# Mutating a minibinder against protoporphyrinogen oxidase

The target was protoporphyrinogen oxidase from Actinomycetes.

Target sequence: MRRDVDGVVVDYLDGECPARLRAKRAIVTTPADVAERIIPDLPQQYRNAFNDITYGRYVVVGFFTDEPGPQRWDDYFAVSTPQLSFQAMFNHAAALRSGGDRKPGGALACFAGGVKADALLDLPGEEIVSQFAKDLLTVFPELDGKLGEGIVRRHRRVVPFWAPGRRNSLPALRDPLGPIYLAGDYQLDMPSLADAATSGEQSAKAVLASLRQAR

Starting binder: MKELIKRLEEAIDRGQWRIVMRIIAEEFRDDEGISIKDLSEILKPLAKHMKDLEIFSNIIQHLANTGGKYIKSPFVLVIHIDGTIEVREI

This is the structural model for those sequences.
Amino acid sequence: MRRDVDGVVVDYLDGECPARLRAKRAIVTTPADVAERIIPDLPQQYRNAFNDITYGRYVVVGFFTDEPGPQRWDDYFAVSTPQLSFQAMFNHAAALRSGGDRKPGGALACFAGGVKADALLDLPGEEIVSQFAKDLLTVFPELDGKLGEGIVRRHRRVVPFWAPGRRNSLPALRDPLGPIYLAGDYQLDMPSLADAATSGEQSAKAVLASLRQAR
Amino acid sequence: MKELIKRLEEAIDRGQWRIVMRIIAEEFRDDEGISIKDLSEILKPLAKHMKDLEIFSNIIQHLANTGGKYIKSPFVLVIHIDGTIEVREI
Repeated sequence: MRRDVDGVVVDYLDGECPARLRAKRAIVTTPADVAERIIPDLPQQYRNAFNDITYGRYVVVGFFTDEPGPQRWDDYFAVSTPQLSFQAMFNHAAALRSGGDRKPGGALACFAGGVKADALLDLPGEEIVSQFAKDLLTVFPELDGKLGEGIVRRHRRVVPFWAPGRRNSLPALRDPLGPIYLAGDYQLDMPSLADAATSGEQSAKAVLASLRQAR
Repeated sequence: MKELIKRLEEAIDRGQWRIVMRIIAEEFRDDEGISIKDLSEILKPLAKHMKDLEIFSNIIQHLANTGGKYIKSPFVLVIHIDGTIEVREI
């Protein structure tokens, strides 16, 4: 896909046959690494922004916990653990506890992204849980014998996680490249599947506005 | 330290997060490393931003990329629901 004087040219295969499509505007809805490959003349600012979102890889283990009443981590939002097998732990139960007695039990989510996720993605789920549980007990020894089922979730290329410098890269990812528009969850601060659909709608509206102005 | 914190505060006020991360990375290139106390002082200007998942992830990813080698003691960062930050040795 490349820019032309009057729009966009897309070269593709119709089966095994080379074909070409011309359009006034294009919306690229592929994942970021595919978008980078299919736009050969992508300016360096856009390439740098796409490279900053190469972390589409996550491993998450959720633990249900069986602790009694109030605990010292009840007011923790998150714990950063850079020297452990995971890099962040979120205290999910903190948001659910409002106005009442502290009930027994809790839920802790341990996140590994990037290179830490690369070391884990192909391991059996039981081994991932074992490593995360061992490391979690170095932070909270009080949970010894109180960690319940560990639930593993793996994300390979679907939803970008927060990467260093992402906030500085977001403007370039959101700006159209002449007649070429970008759409995807990588344009949003907290990406999800719903956010990918929202990004596509926003880009479609921008394309329509651009075509109206050209008249 | 005082000058480092001033530079961080200026970069934060201007929203220059790549410069913030560069300042942190350059100051932590010393082979001798830094103390937990020094890390706590460096993180104070960031406290109100640590609920922002991007800023939180930037700091966490930088420390994870180095394996925490700048800090030889085992440690964690605690982010409380009120936004305060605590560096804790484990």

All structures and binding outcomes here were predicted by computer, and none was measured experimentally.

## Arg18→Glu and Phe75→Ile

All told, the Arg18→Glu, Phe75→Ile variant was predicted to bind much more weakly than the starting binder. In the binder's second helix, Arg18 had grazed target Gly165 and Asn168. Phe75, in its first strand, had packed against target Pro82 and Gln83, with a backbone hydrogen bond to the latter. The candidate could not be placed reliably, so either the charge reversal or the lost ring might have been responsible.

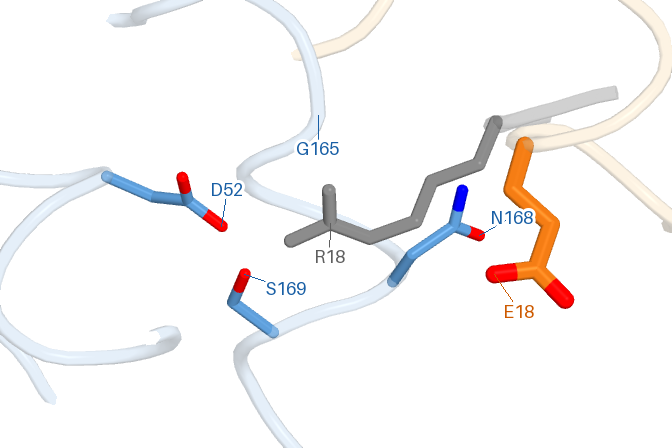
Arg18→Glu overlaid on the earlier pose near target Gly165 and Asn168, with the old side chain gray, the new one orange and target residues blue. Dashes in these pictures mark polar contacts in a single prediction; the text counts only contacts that most of the models share.

## Ile71→Leu and Ile81→Met

In silico, Ile71→Leu with Ile81→Met lowered affinity. Both binder loop residues had made backbone hydrogen bonds, Ile71 to target Gln83 and Ile81 to target Asp75. Ile81 had also rested against target Asp75, Phe77 and Ala94. Losing β-branching may have loosened these loops, but no dependable pose emerged to show it.

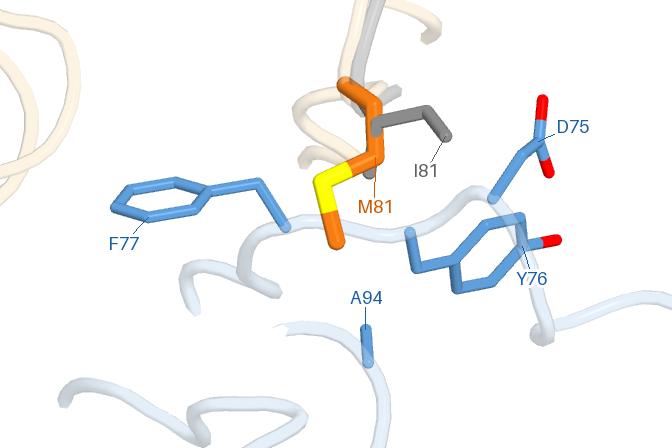
Ile81→Met beside target Asp75, Phe77 and Ala94.

## Arg18→Tyr and Pro74→Phe

Arg18→Tyr with Pro74→Phe was predicted to be unfavorable for binding. The binder shifted, setting its Tyr18 against target Arg167 and its loop residue Phe74 against target Gln83, which proline had only brushed. The added packing did not explain the decline, and the starting design remained the incumbent.

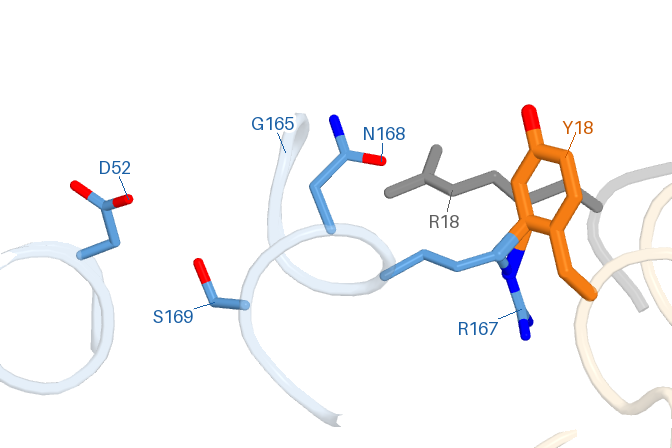
Arg18→Tyr near target Gly165, Arg167 and Asn168.

## Ser57→Arg and Ile79→Val

In this model, Ser57→Arg with Ile79→Val appeared to leave the binder worse at binding. Ser57, in its fourth helix, had lain against target Trp162, where arginine might have been too bulky. Binder Ile79 had paired its backbone with target Phe77 and Ala78 and packed on the alanine. The candidate's position was too uncertain to assign new contacts.

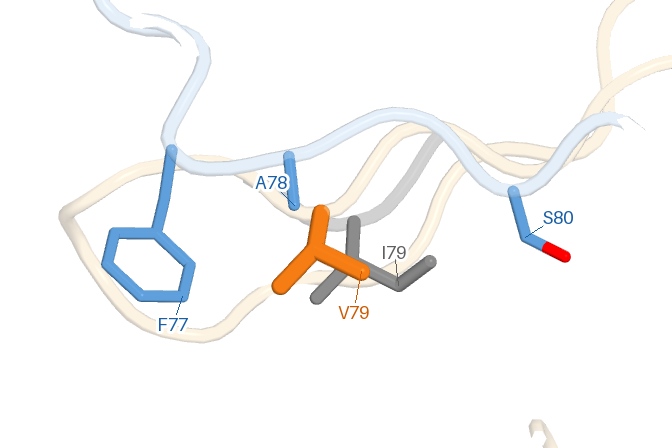
Ile79→Val beside target Phe77, Ala78 and Ser80.

## Leu63→Phe and Ala64→Met

Introducing Leu63→Phe and Ala64→Met gave looser predicted binding. In the binder's fourth helix, Leu63 had packed against target Pro82, while Ala64 had skimmed that proline and target Lys116. Enlarging both neighbors may have crowded the spot, although no trustworthy pose was obtained.

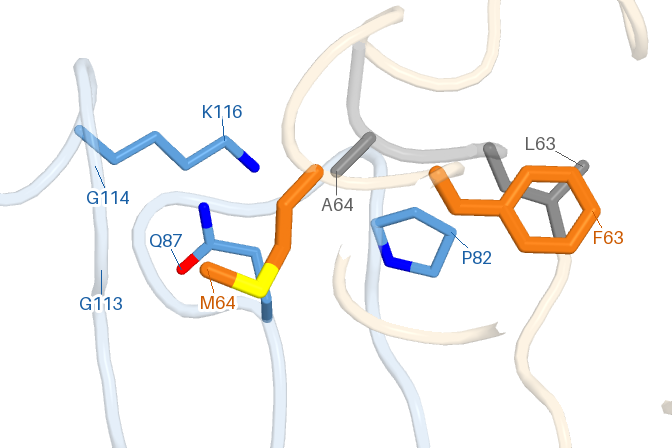
Leu63→Phe and Ala64→Met near target Pro82, Gln87 and Lys116.

## Pro74→Arg and Leu77→Ile

When introduced together, Pro74→Arg and Leu77→Ile improved predicted binding, and this candidate became the incumbent. Binder Arg74 lightly touched target Gln83, Leu84 and Thr138, whereas proline had reached only Gln83. Binder Ile77 kept the backbone pairing with target Ser80 but lost leucine's packing there. Isoleucine's preference for strands may have helped, but neither mutation was tested alone.

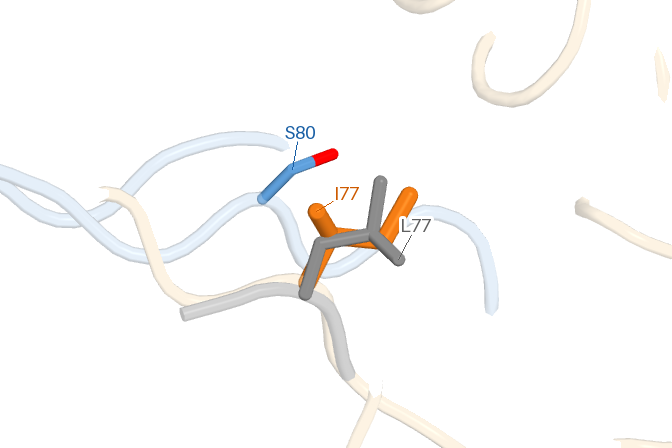
Leu77→Ile beside target Ser80.

## Val76→Ser and Ile79→Val

Overall, the Val76→Ser, Ile79→Val variant bound more weakly than the incumbent in the prediction, and adopted a different pose. Binder position 76 traded packing on target Val79 and Thr81 for a hydrogen bond to the backbone of target Ser80. Binder Val79 still paired with target Phe77 and Ala78 but no longer packed on the alanine. Shortened or more polar side chains plausibly covered the target's strand less well.

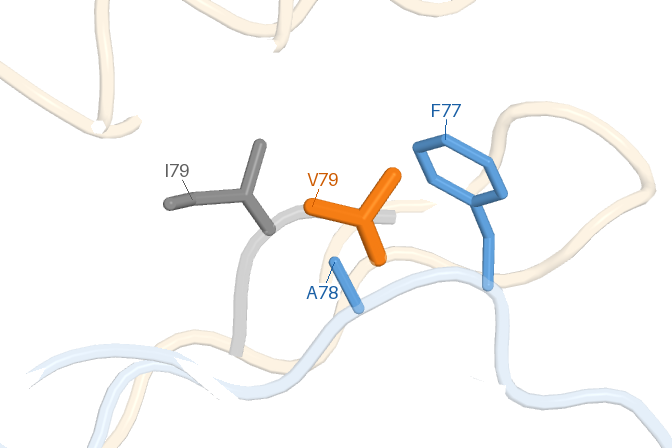
Ile79→Val beside target Phe77 and Ala78.

## Ala64→Ser and Phe75→Pro

In silico, Ala64→Ser with Phe75→Pro lowered affinity sharply and left the pose unresolved. The incumbent's Ala64 had packed against target Gln87, and its Phe75 against target Pro82 and Gln83. Proline lacks both an aromatic ring and a backbone NH. The earlier candidate with isoleucine here had also fared very poorly, suggesting that the ring mattered, though both carried second mutations.

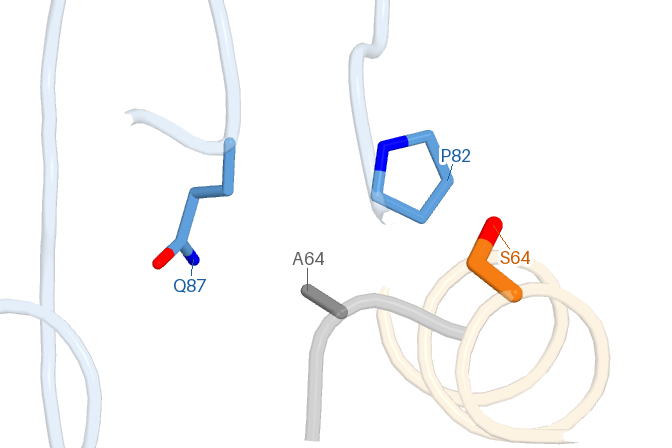
Ala64→Ser overlaid on the earlier pose near target Pro82 and Gln87.

## Trp17→Tyr and Ile81→Gln

Trp17→Tyr with Ile81→Gln was computed to be roughly neutral for binding, so the incumbent stayed. Binder helix position 17 moved its packing from target Pro164 to Arg167. Binder Gln81 retained the contacts with target Asp75 and Phe77, lost Ala94, and gained packing and a hydrogen bond at target Tyr76. Evidently this loop position could accommodate a polar side chain.

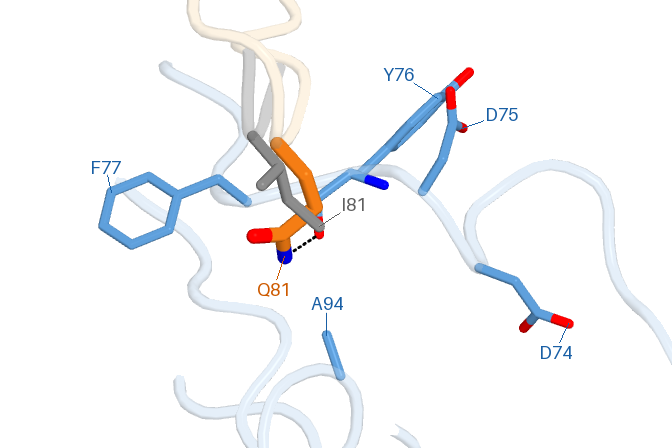
Ile81→Gln among target Asp75, Tyr76, Phe77 and Ala94.

## Trp17→Val and Val78→Ile

In this model, Trp17→Val with Val78→Ile left binding about as it was, and neither was kept. Binder position 17 lost its hold on target Pro164. In the binder's strand, Ile78 packed against target Val79 as well as Tyr76, while Val76 lost target Thr81. Either the tryptophan contributed little or gains offset losses.

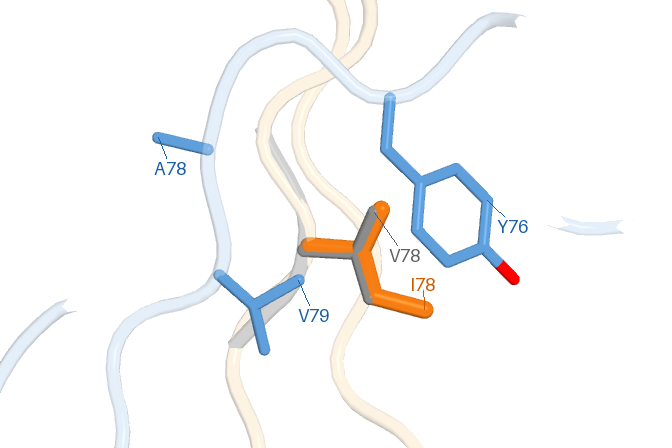
Val78→Ile beside target Tyr76, Ala78 and Val79.

## Asp52→Glu and Val78→Met

With Asp52→Glu and Val78→Met, predicted binding became far looser, with no credible pose. The incumbent's loop residue Asp52 had made no lasting target contact, whereas its Val78 had packed on target Tyr76. Since isoleucine had been tolerated at 78, the strand may have needed a β-branched residue there, though Glu52 could not be ruled out as the cause.

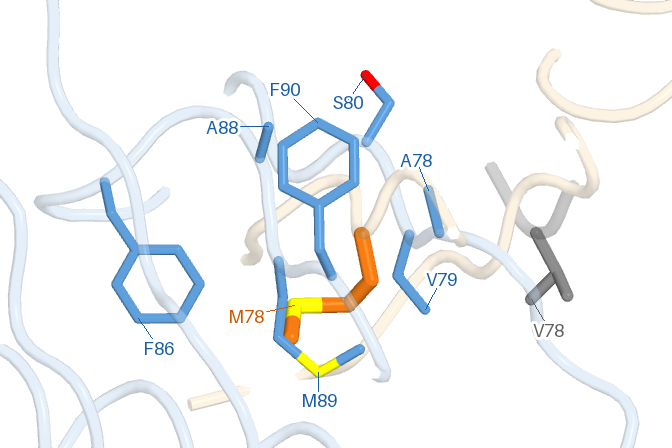
Val78→Met overlaid on the earlier pose near target Ala78, Val79, Ala88 and Phe90.

## Trp17→Ile and Arg74→Asn

Introduced together, Trp17→Ile and Arg74→Asn had little effect on predicted binding and were not retained. Binder Ile17 packed on target Pro164 as tryptophan had, while binder Asn74 brushed only target Gln83. Elsewhere, binder Gln61 gained a hydrogen bond to target Gln87. Arginine's light contacts with target Leu84 and Thr138 seemed dispensable.

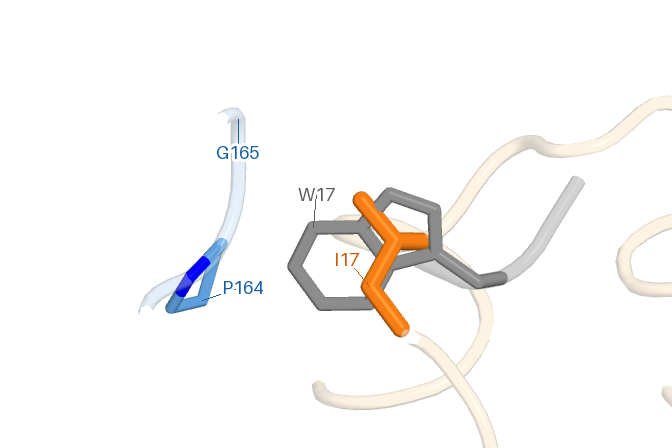
Trp17→Ile beside target Pro164 and Gly165.

## Glu54→Asn and Ile79→Gln

All told, the Glu54→Asn, Ile79→Gln variant was predicted to bind much more strongly, and it became the incumbent. In the binder's fourth helix, Glu54 had packed on target Trp162 and formed a salt bridge with target Arg167; Asn54 instead grazed target Phe77 and Phe90. Binder Gln79 preserved the strand pairing but moved its packing from target Ala78 to Phe77.

The pose shifted too. Binder Leu53 gained packing on target Phe77, and binder Gln61 hydrogen-bonded to target Gln87. Binder Ala64 left that glutamine for target Pro82, which binder Leu63 released. This reseating may have outweighed the lost salt bridge, but neither mutation could be credited alone.

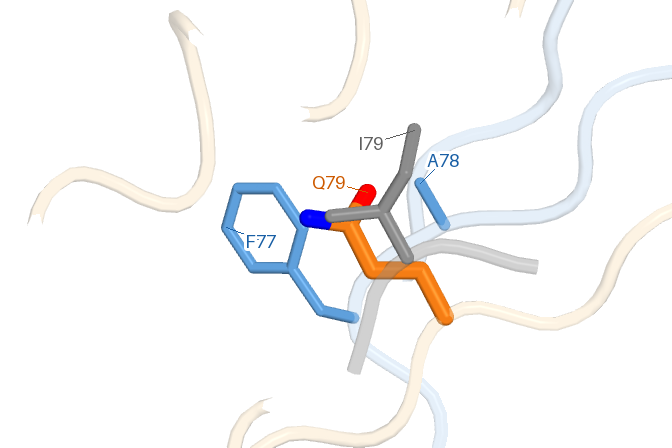
Ile79→Gln beside target Phe77 and Ala78.

## Arg18→Thr and Gln61→Thr

In silico, Arg18→Thr with Gln61→Thr greatly lowered affinity. The incumbent's Arg18 had formed a salt bridge with target Asp189, despite lying near the like charges of target Arg166 and Arg167. Thr18 merely grazed target Arg167, and binder Thr61 lost the hydrogen bond to target Gln87. Threonine was probably too short for either interaction, and new packing in the shifted pose did not compensate.

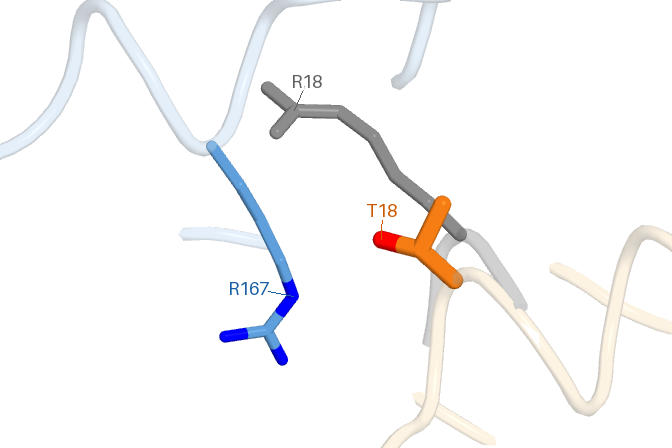
Arg18→Thr near target Arg167, with the earlier binder overlaid on the new pose.

## Ile19→Leu and Asn65→Gln

Ile19→Leu with Asn65→Gln was essentially neutral for predicted binding, leaving the incumbent in place. Binder helix position 19 made no persistent target contact with either residue. In the fourth helix, the longer Gln65 brushed target Lys116 as well as Pro82, apparently too lightly to matter.

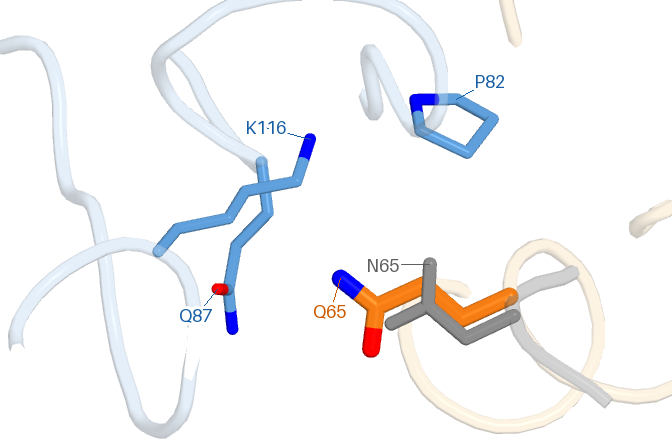
Asn65→Gln near target Pro82, Gln87 and Lys116.

## What the predictions favored

The best design carried Glu54→Asn, Pro74→Arg, Leu77→Ile and Ile79→Gln. Its interface was confidently modelled, and its predicted binding far exceeded that of the starting binder.

Final binder: MKELIKRLEEAIDRGQWRIVMRIIAEEFRDDEGISIKDLSEILKPLAKHMKDLNIFSNIIQHLANTGGKYIKSRFVIVQHIDGTIEVREI

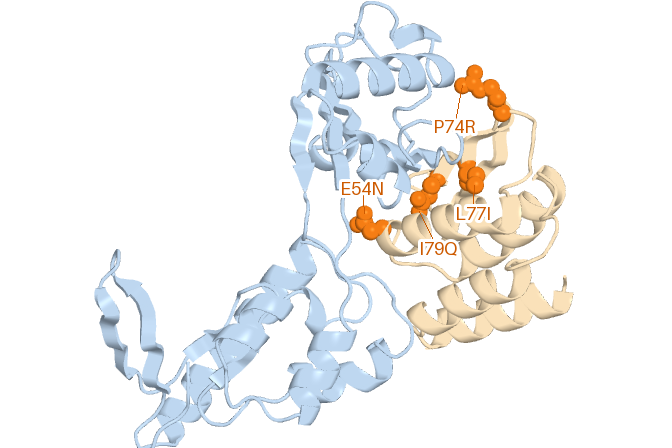
The final complex, with the target pale blue, the binder pale orange and the mutated side chains as orange spheres.

The predictions favored a binder strand lying along target residues 75–83, held by backbone hydrogen bonds from binder positions 71, 73, 75, 77, 79 and 81. Its preferred side chains were aromatic at 75, against target Pro82 and Gln83; β-branched and hydrophobic at 76–78; and glutamine at 79, against target Phe77.

From the binder's helices, the model favored long polar side chains: Arg18 reaching target Asp189, and Gln61 reaching target Gln87. Leu53 covered target Phe77, the small Ser57 and Ala64 fitted against target Phe90 and Pro82, and neutral asparagine served at 54. Binder positions 17, 19 and 65 tolerated the replacements tried, and 81 accepted glutamine.

Because mutations came in pairs, the warnings remained inferences. The predictions argued against replacing the binder's Arg18 or Phe75, shortening its Gln61, adding bulk at 57, 63 or 64, or placing serine at 76, methionine at 78 or valine at 79.